# Design review: a nanobody against an Enterococcus CdiI domain protein

The target was a CdiI immunity protein domain-containing protein from Enterococcus, and the sequence used may represent a single domain of it. The site was a largely helical surface with adjoining loops, where hydrophobic side chains lay among many acidic ones.

Target sequence: MNNFFKYIEKGLSGEIDFFKFSIDLEHYLVDHYEEMCSENKEATLYLNDILPEETEKIEPGMNPSNFYEQVKKIVEKSKTL

Starting nanobody (VHH): EVQLVESGGGLVQPGGSLTLSCAASGFTFSINIMAWYRQAPGKKRELVAGITRNGLIYYMDSVKGRFTISRDNAKNSVYLQMNSLRAEDTAVYYCAAHVRLPDGPQRFAIYWGQGTLVTVSS

Modelled complex:
Amino acid sequence: MNNFFKYIEKGLSGEIDFFKFSIDLEHYLVDHYEEMCSENKEATLYLNDILPEETEKIEPGMNPSNFYEQVKKIVEKSKTL
Amino acid sequence: EVQLVESGGGLVQPGGSLTLSCAASGFTFSINIMAWYRQAPGKKRELVAGITRNGLIYYMDSVKGRFTISRDNAKNSVYLQMNSLRAEDTAVYYCAAHVRLPDGPQRFAIYWGQGTLVTVSS
Repeated sequence: MNNFFKYIEKGLSGEIDFFKFSIDLEHYLVDHYEEMCSENKEATLYLNDILPEETEKIEPGMNPSNFYEQVKKIVEKSKTL
Repeated sequence: EVQLVESGGGLVQPGGSLTLSCAASGFTFSINIMAWYRQAPGKKRELVAGITRNGLIYYMDSVKGRFTISRDNAKNSVYLQMNSLRAEDTAVYYCAAHVRLPDGPQRFAIYWGQGTLVTVSS
């Protein structure tokens, strides 16, 4: 999970468009699913189930910080699993 | 069976226009994100534009003001209107769809079309 957490930390910096970040995040989850499962399956299943729900809530005019705050909470929860 | 079918590619002169279409079929759930990627020979595939079901849009910087992404949720179709085309826009353009899977341990997938070639040349 260390590579995933490093990836997330970069995305949460706010340097890239938050929608582009959400698109890239979904690609990361697909591309690294087996690696992440080998490291921590419970956390991976949690992330796979919950993170796409947050990207589905993205809408025009929303404050990007709301999205980033939810992603951060989800990632911190995954560390306890 | 799940399919993404791109169309609309071709040869066009600089300054010209093309409309790409991508139709998604065989999905049992609504698709949240549809996107266009492109890949030129010898280069990495890059995200050109993306759109959510709710209408939030992203464009890469080099296409802003020239390309317009749009979507018809009822048809699960996405379009890319490309205006003021330049030689550097020459690439194979791919449609992608982000889908939640109903079953199995992996609940998320991204499907790709086979691509449509856009050539911008004099």

No experiment backs the structures or binding outcomes described here; all were computed. Residues are numbered sequentially along each chain, not by an antibody scheme. Every swap was in the binder, and each variant was built on and compared with the current lead, initially the starting nanobody.

## CDR3 and CDR2 across the site

The first variant combined Gln106Arg and Phe108Ile in CDR3. Gln106 had rested against target Tyr33, and Phe108 against target Glu26, Val30 and Pro52. The variant behaved as an improved binder in prediction and became the current lead. Arg106 formed a salt bridge to target Glu53, which binder Arg100 gave up, and binder His98 gained a hydrogen bond to target His27. Ile108 kept the ring's partners and may have fitted them better, though neither swap was tested alone.

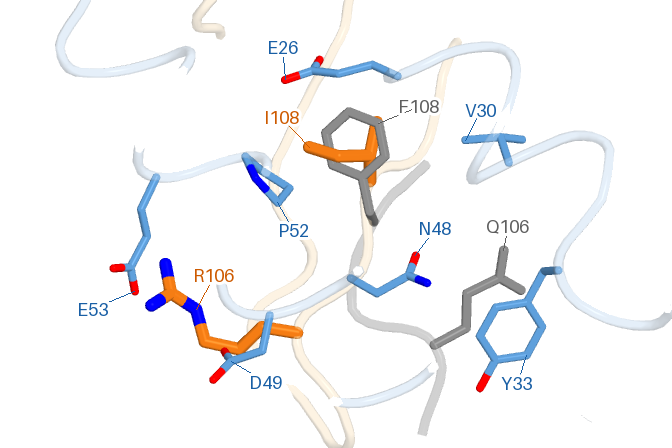
Phe108Ile and Gln106Arg, with old side chains in gray, new ones in orange and target residues in blue, including Glu26, Val30, Tyr33, Pro52 and Glu53. Throughout, dashed lines are the polar contacts of just the one model drawn; the text counts only contacts that most of the models share.

Gly50Trp in CDR2 came with Arg106Lys. Gly50 had only grazed target Phe19 and Ile23, while Arg106 had paired with target Glu53. Once these were introduced, the nanobody became a weaker predicted binder. Trp50 reached Phe19 and Ile23, but binder Ile33 and Thr52 lost Phe19, suggesting that the indole crowded its neighbours. Lys106 lay against target Tyr33 without the salt bridge.

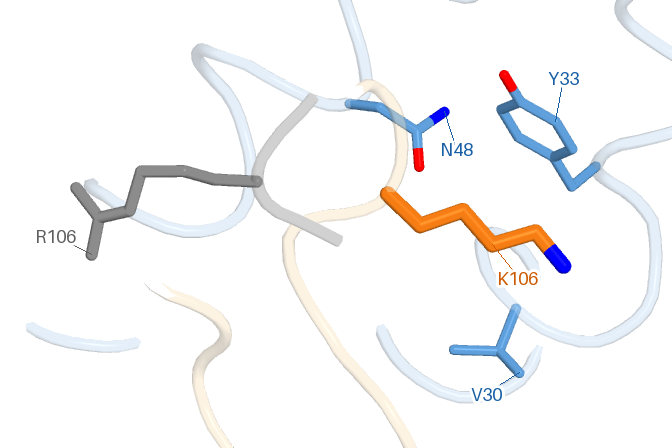
Arg106Lys near target Val30, Tyr33 and Asn48, with the old binder laid onto the new pose.

Leu56Val and Ile57Met changed adjacent CDR2 residues. Leu56 had covered target Phe18, Phe19, Ile58 and Pro60, whereas Ile57 had hardly reached Phe19. Following the swaps, the complex showed essentially unchanged predicted binding, and the current lead stayed. Val56 touched only target Glu59 and Pro60. New polar links, from binder Arg53 to target Glu56 and binder Asn54 to target Glu59, may have offset the lost hydrophobic contact.

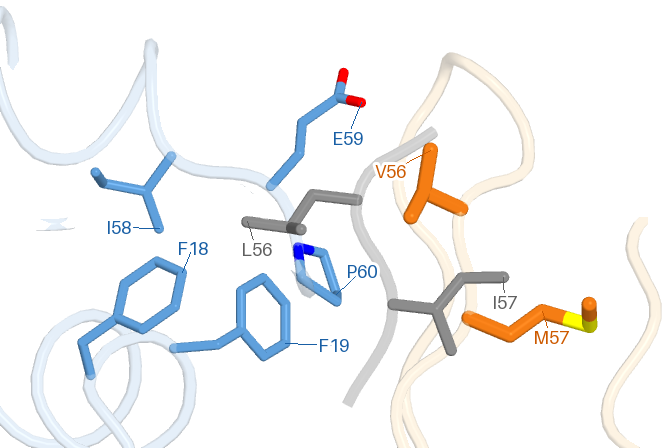
Leu56Val and Ile57Met with target Phe18, Phe19, Ile58, Glu59 and Pro60.

## The helical patch around target Val30 and Pro52

Asn54Phe in CDR2 was paired with Ile108Leu. Asn54 had hydrogen-bonded to the backbone of target Ile58, and Ile108 had sat against target Glu26, Val30 and Pro52. This variant was modelled as a compromised binder. Phe54 leaned on target Glu59, and Leu108 exchanged target Val30 for Leu29. A phenyl ring cannot replace an amide's hydrogen bond, so that loss or the shifted leucine could have been responsible.

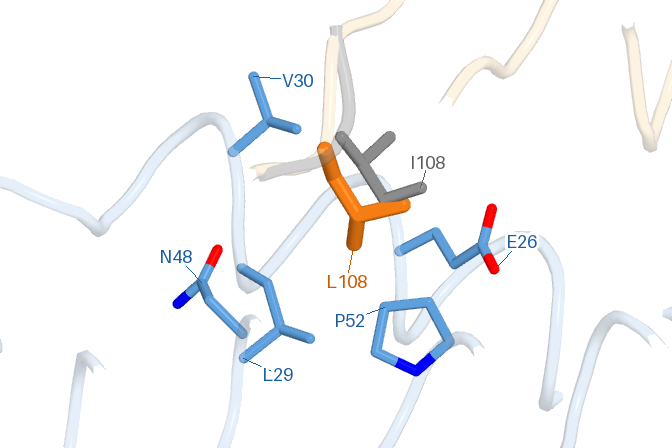
Ile108Leu among target Glu26, Leu29, Val30 and Pro52.

Ile108Trp and Ile110Tyr put aromatics into CDR3, where Ile108 had met target Glu26, Val30 and Pro52, and Ile110 target His27 and Val30. With both introduced, the nanobody was predicted to bind more weakly. Tyr110 kept its position's partners and added Glu26. Trp108 left Glu26 and Val30 to lie along target Pro52, Glu53 and Glu56, hydrogen-bonding to Glu53. It was probably too large for the isoleucine's niche.

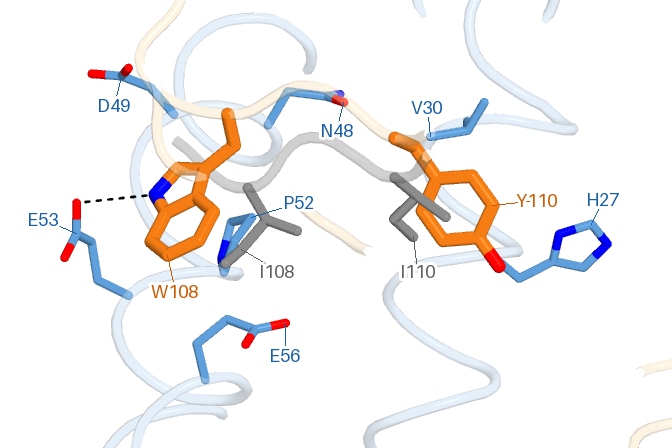
Ile108Trp and Ile110Tyr near target His27, Val30, Pro52, Glu53 and Glu56, with the old binder laid onto the new pose.

## The target Phe19 surface and the acidic rim

Tyr58Gln in CDR2 accompanied Arg106Ala. Tyr58 had spanned target Asp17, Phe19 and Lys20, and Arg106 had bridged to target Glu53. Following these swaps, the complex showed impaired computed binding. Gln58 hydrogen-bonded to Asp17 and kept Phe19 but lost Lys20, while Ala106 scarcely reached the target. Shrinking both side chains plausibly cost more than the new bonding returned.

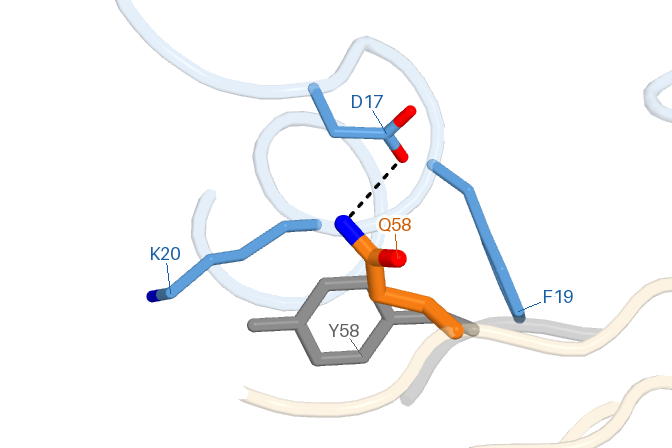
Tyr58Gln beside target Asp17, Phe19 and Lys20.

Leu56Tyr and Tyr58Asp replaced the leucine lying on target Phe18, Phe19, Ile58 and Pro60 and the tyrosine lying on target Asp17, Phe19 and Lys20. In prediction, the variant behaved as a binder about equivalent to the current lead, which was retained. Tyr56 added target Glu59, while Asp58 kept Phe19 but brought a negative charge close to Asp17. New hydrogen bonds from binder Thr52 and Asn54 to the target backbone, at Ile58 and Glu56 respectively, may have balanced the repulsion.

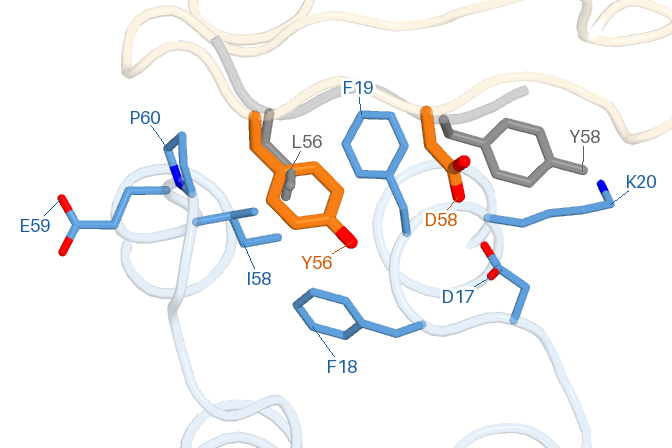
Leu56Tyr and Tyr58Asp with target Asp17, Phe18, Phe19, Ile58, Glu59 and Pro60.

Asn54Gly removed the amide bonded to the backbone of target Ile58, and Ile108Phe restored the starting ring beside target Glu26, Val30 and Pro52. Once both were in place, the nanobody became a weaker binder in the model. Gly54 only brushed target Pro60, and Phe108 kept the same partners. The missing hydrogen bond, a more flexible loop or a poorer fit of the ring could each have contributed.

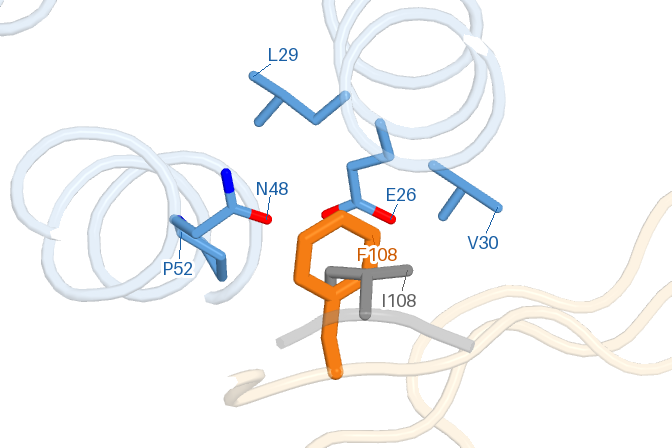
Ile108Phe among target Glu26, Leu29, Val30 and Pro52.

Asn32Tyr in CDR1 was combined with Tyr58Arg. Asn32 had touched target Glu56, and Tyr58 target Asp17, Phe19 and Lys20. The resulting complex showed impaired predicted binding. Tyr32 kept Glu56 and hydrogen-bonded to the backbone of target Thr55, while Arg58 formed a salt bridge with Asp17 and lost Lys20. These mostly favorable-looking contacts did not explain the result.

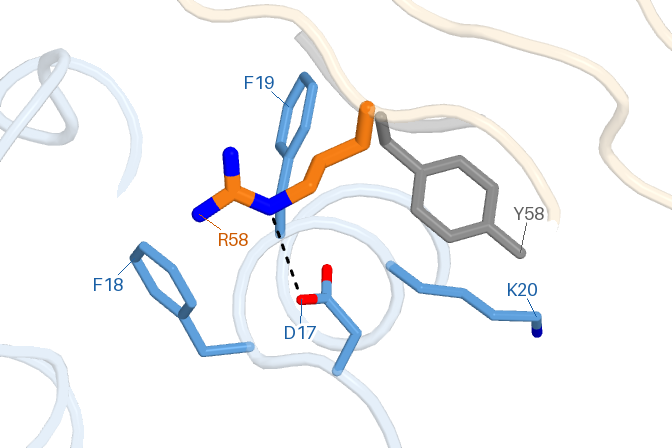
Tyr58Arg beside target Asp17, Phe18, Phe19 and Lys20.

Tyr58Asn changed the same tyrosine, this time with Arg100Tyr in CDR3. Arg100 had formed salt bridges with target Asp49 and Glu56, bonded to the Asp49 backbone and touched target Pro52. The variant was predicted to bind about as well as the current lead and was not carried forward. Asn58 hydrogen-bonded to target Asp17 and retained Phe19 and Lys20, while Tyr100 rested on Glu56. The lost salt bridges may have been worth little, as is common near solvent, or Asn58 may have compensated.

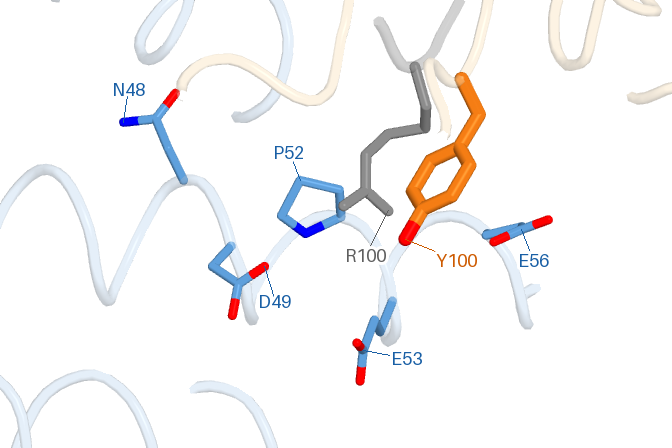
Arg100Tyr with target Asp49, Pro52, Glu53 and Glu56.

## CDR3 along the target helices

Ile57Leu was paired with Arg106Gln. Ile57 had lain at the fringe of target Phe19, and Arg106 had bridged to target Glu53. Once these were introduced, the nanobody became a tighter predicted binder and took over as the current lead. Leu57 remained peripheral, while Gln106 and binder Pro105 both settled against target Tyr33. That seating of the loop may have helped, although the swaps' effects could not be separated.

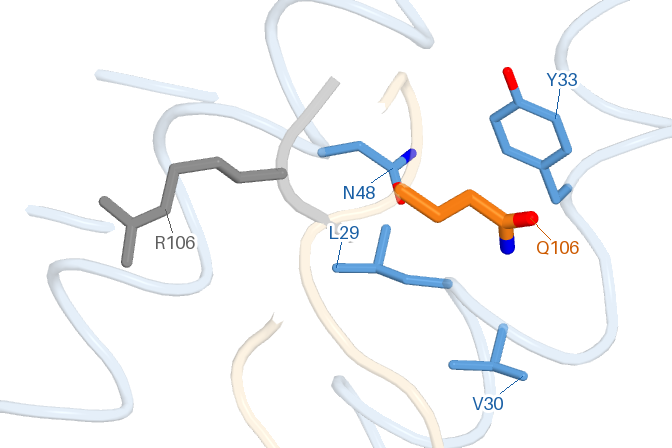
Arg106Gln near target Leu29, Val30, Tyr33 and Asn48, with the old binder laid onto the new pose.

Ile33Val in CDR1 came with Gln106Arg. Binder Ile33 had contacted target Phe19 and Ile23, and Gln106 target Tyr33. Following the swaps, modelled binding was about unchanged, so the current lead stood. Val33 kept both partners, and Arg106 stayed on Tyr33 while pairing with target Glu34. Binder Arg100 lost its links to target Glu26 and Thr55, perhaps cancelling any gain.

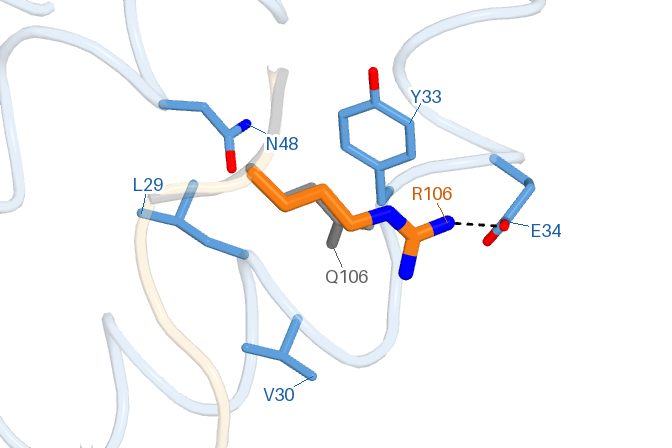
Gln106Arg with target Val30, Tyr33, Glu34 and Asn48.

Gly50Trp was combined with Ile110His. Gly50 had been just within reach of target Phe19 and Ile23, and Ile110 had lain against target His27 and Val30. In prediction, this variant behaved as a severely compromised binder. It could not be placed reliably on the target, so its contacts were unknown. Trp50 had earlier allowed a defined complex, which suggested that a polar residue at 110 added to the harm, though the backgrounds differed.

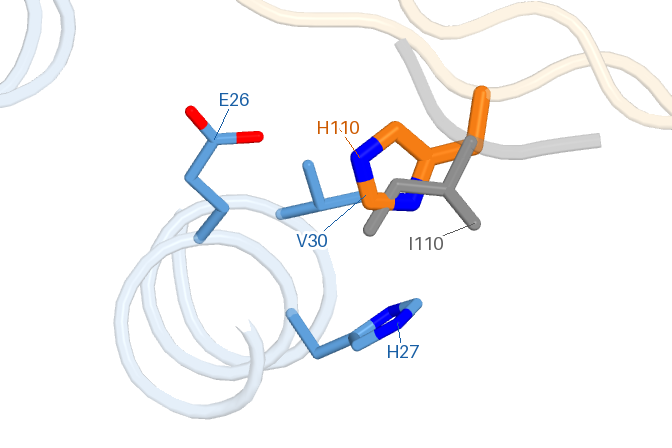
Ile110His with target Glu26, His27 and Val30.

Leu57Lys and Gln106Tyr replaced a leucine that had skimmed target Phe19 and a glutamine that had rested on target Tyr33. With these introduced, the nanobody was expected to bind more weakly. Both positions kept the same neighbours, and binder Arg100 gained a hydrogen bond to the backbone of target Pro52. The contacts offered no clear cause.

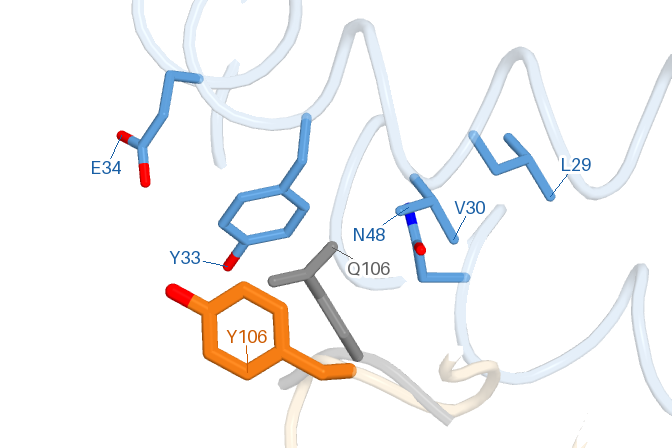
Gln106Tyr near target Val30, Tyr33, Glu34 and Asn48.

Gly55Gln in CDR2 accompanied Arg107Tyr in CDR3. Gly55 had made marginal contact with target Pro60, while Arg107 had formed a salt bridge with target Asp49 and lain against Pro52. Following this pair, the complex showed impaired predicted binding. Gln55 stayed marginal, Tyr107 touched target Asn48 and Asp49, and binder Arg100 traded target Glu26 and Thr55 for Glu53. Losing the charge pair at 107, or glycine's backbone freedom at 55, may have been the cost.

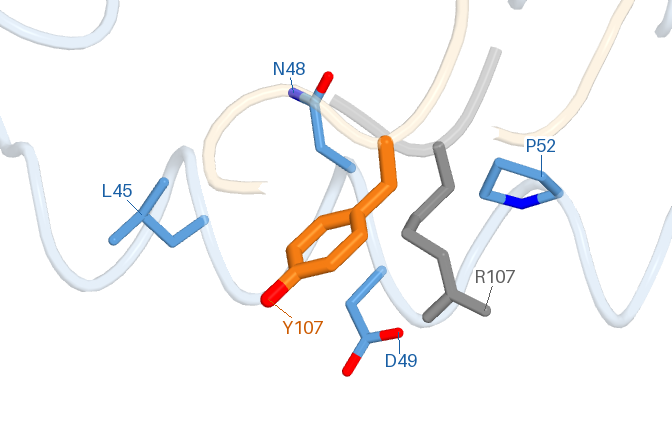
Arg107Tyr beside target Leu45, Asn48, Asp49 and Pro52.

His98Tyr and Arg107Gln both lay in CDR3. His98 had touched target Ile23 and His27 and hydrogen-bonded to Glu26 and His27, and Arg107 had engaged target Asp49 and Pro52. The variant was computed to be a compromised binder. Tyr98 lost the Glu26 bond, Gln107 kept only a hydrogen bond to Asp49, and binder Arg100 lost its Glu26 salt bridge. The binder's framework residues Tyr37 and Leu47 also lost packing against the target. Poorer pairing with the target's acids was a plausible cause.

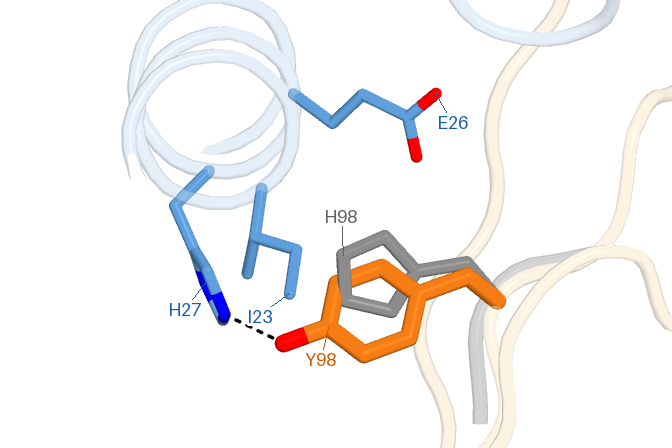
His98Tyr with target Ile23, Glu26 and His27.

## CDR2 beside target Phe19 and Ile58

Thr52Asn and Leu57Ile changed CDR2, where Thr52 had rested on target Phe19 and Leu57 had only grazed it. Once they were introduced, the nanobody became a tighter predicted binder and the current lead. Asn52 kept Phe19 and hydrogen-bonded to the backbone of target Ile58, while Ile57 remained peripheral. Binder Asn54 gained a bond to the backbone of target Glu56, binder Asn32 touched that glutamate, and binder Leu56 reached target Phe18. The new amide may have helped seat the loop, though it was not tested alone.

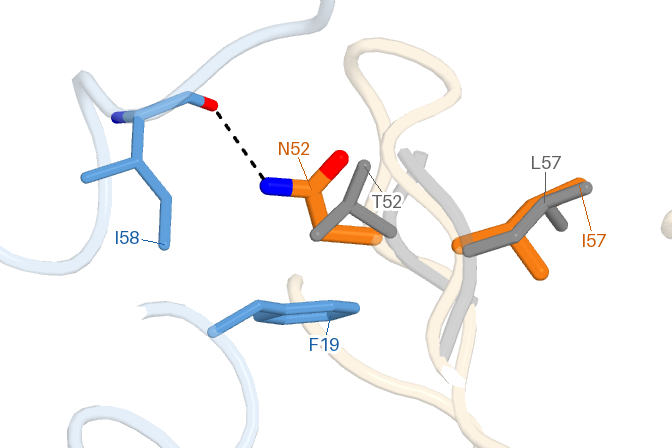
Thr52Asn and Leu57Ile with target Phe19 and Ile58.

## The whole interface

That variant was the best overall. Its modelled interface was confident, and its predicted binding was far better than that of the start. Positions 57 and 106 had returned to their starting residues, leaving Thr52Asn and Phe108Ile as the only net changes.

Final nanobody: EVQLVESGGGLVQPGGSLTLSCAASGFTFSINIMAWYRQAPGKKRELVAGINRNGLIYYMDSVKGRFTISRDNAKNSVYLQMNSLRAEDTAVYYCAAHVRLPDGPQRIAIYWGQGTLVTVSS

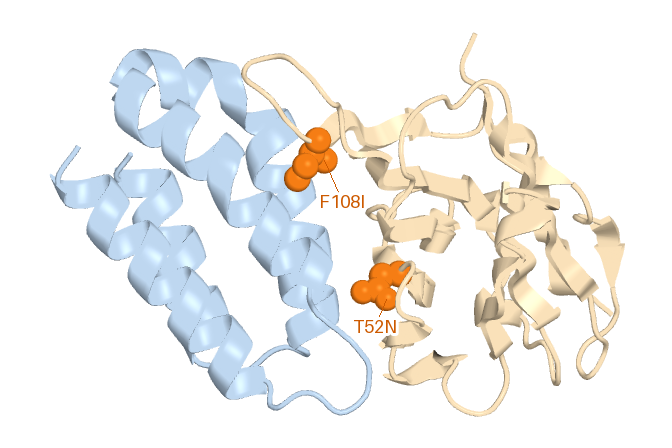
The whole final complex, with the target in pale blue, the binder in pale orange and side chains that differ from the start as orange spheres.

On the target's helices, the predictions favored compact hydrophobic side chains, with binder Ile108 and Ile110 around target Val30. Binder His98, Tyr37 and Trp112 gathered on target His27, and binder Arg107 supplied a positive charge for target Asp49. Around target Phe19 and Ile23, the favored design offered nonpolar contact from binder Ile33, Leu47, Leu56 and Tyr58, while the small amides of binder Asn52 and Asn54 bonded to the nearby target backbone. Binder positions 33, 56, 58 and 100 tolerated some alternatives, and arginine at 106 had no consistent advantage over glutamine.

The predictions disfavored variants that put tryptophan at binder position 50, removed Asn54 or Arg107, or replaced Ile108 or Ile110. Because swaps always came in pairs, these preferences remain inferences. An added salt bridge was no reliable guide on this acidic surface, where the predictions leaned toward close fit and hydrogen bonds to the target backbone.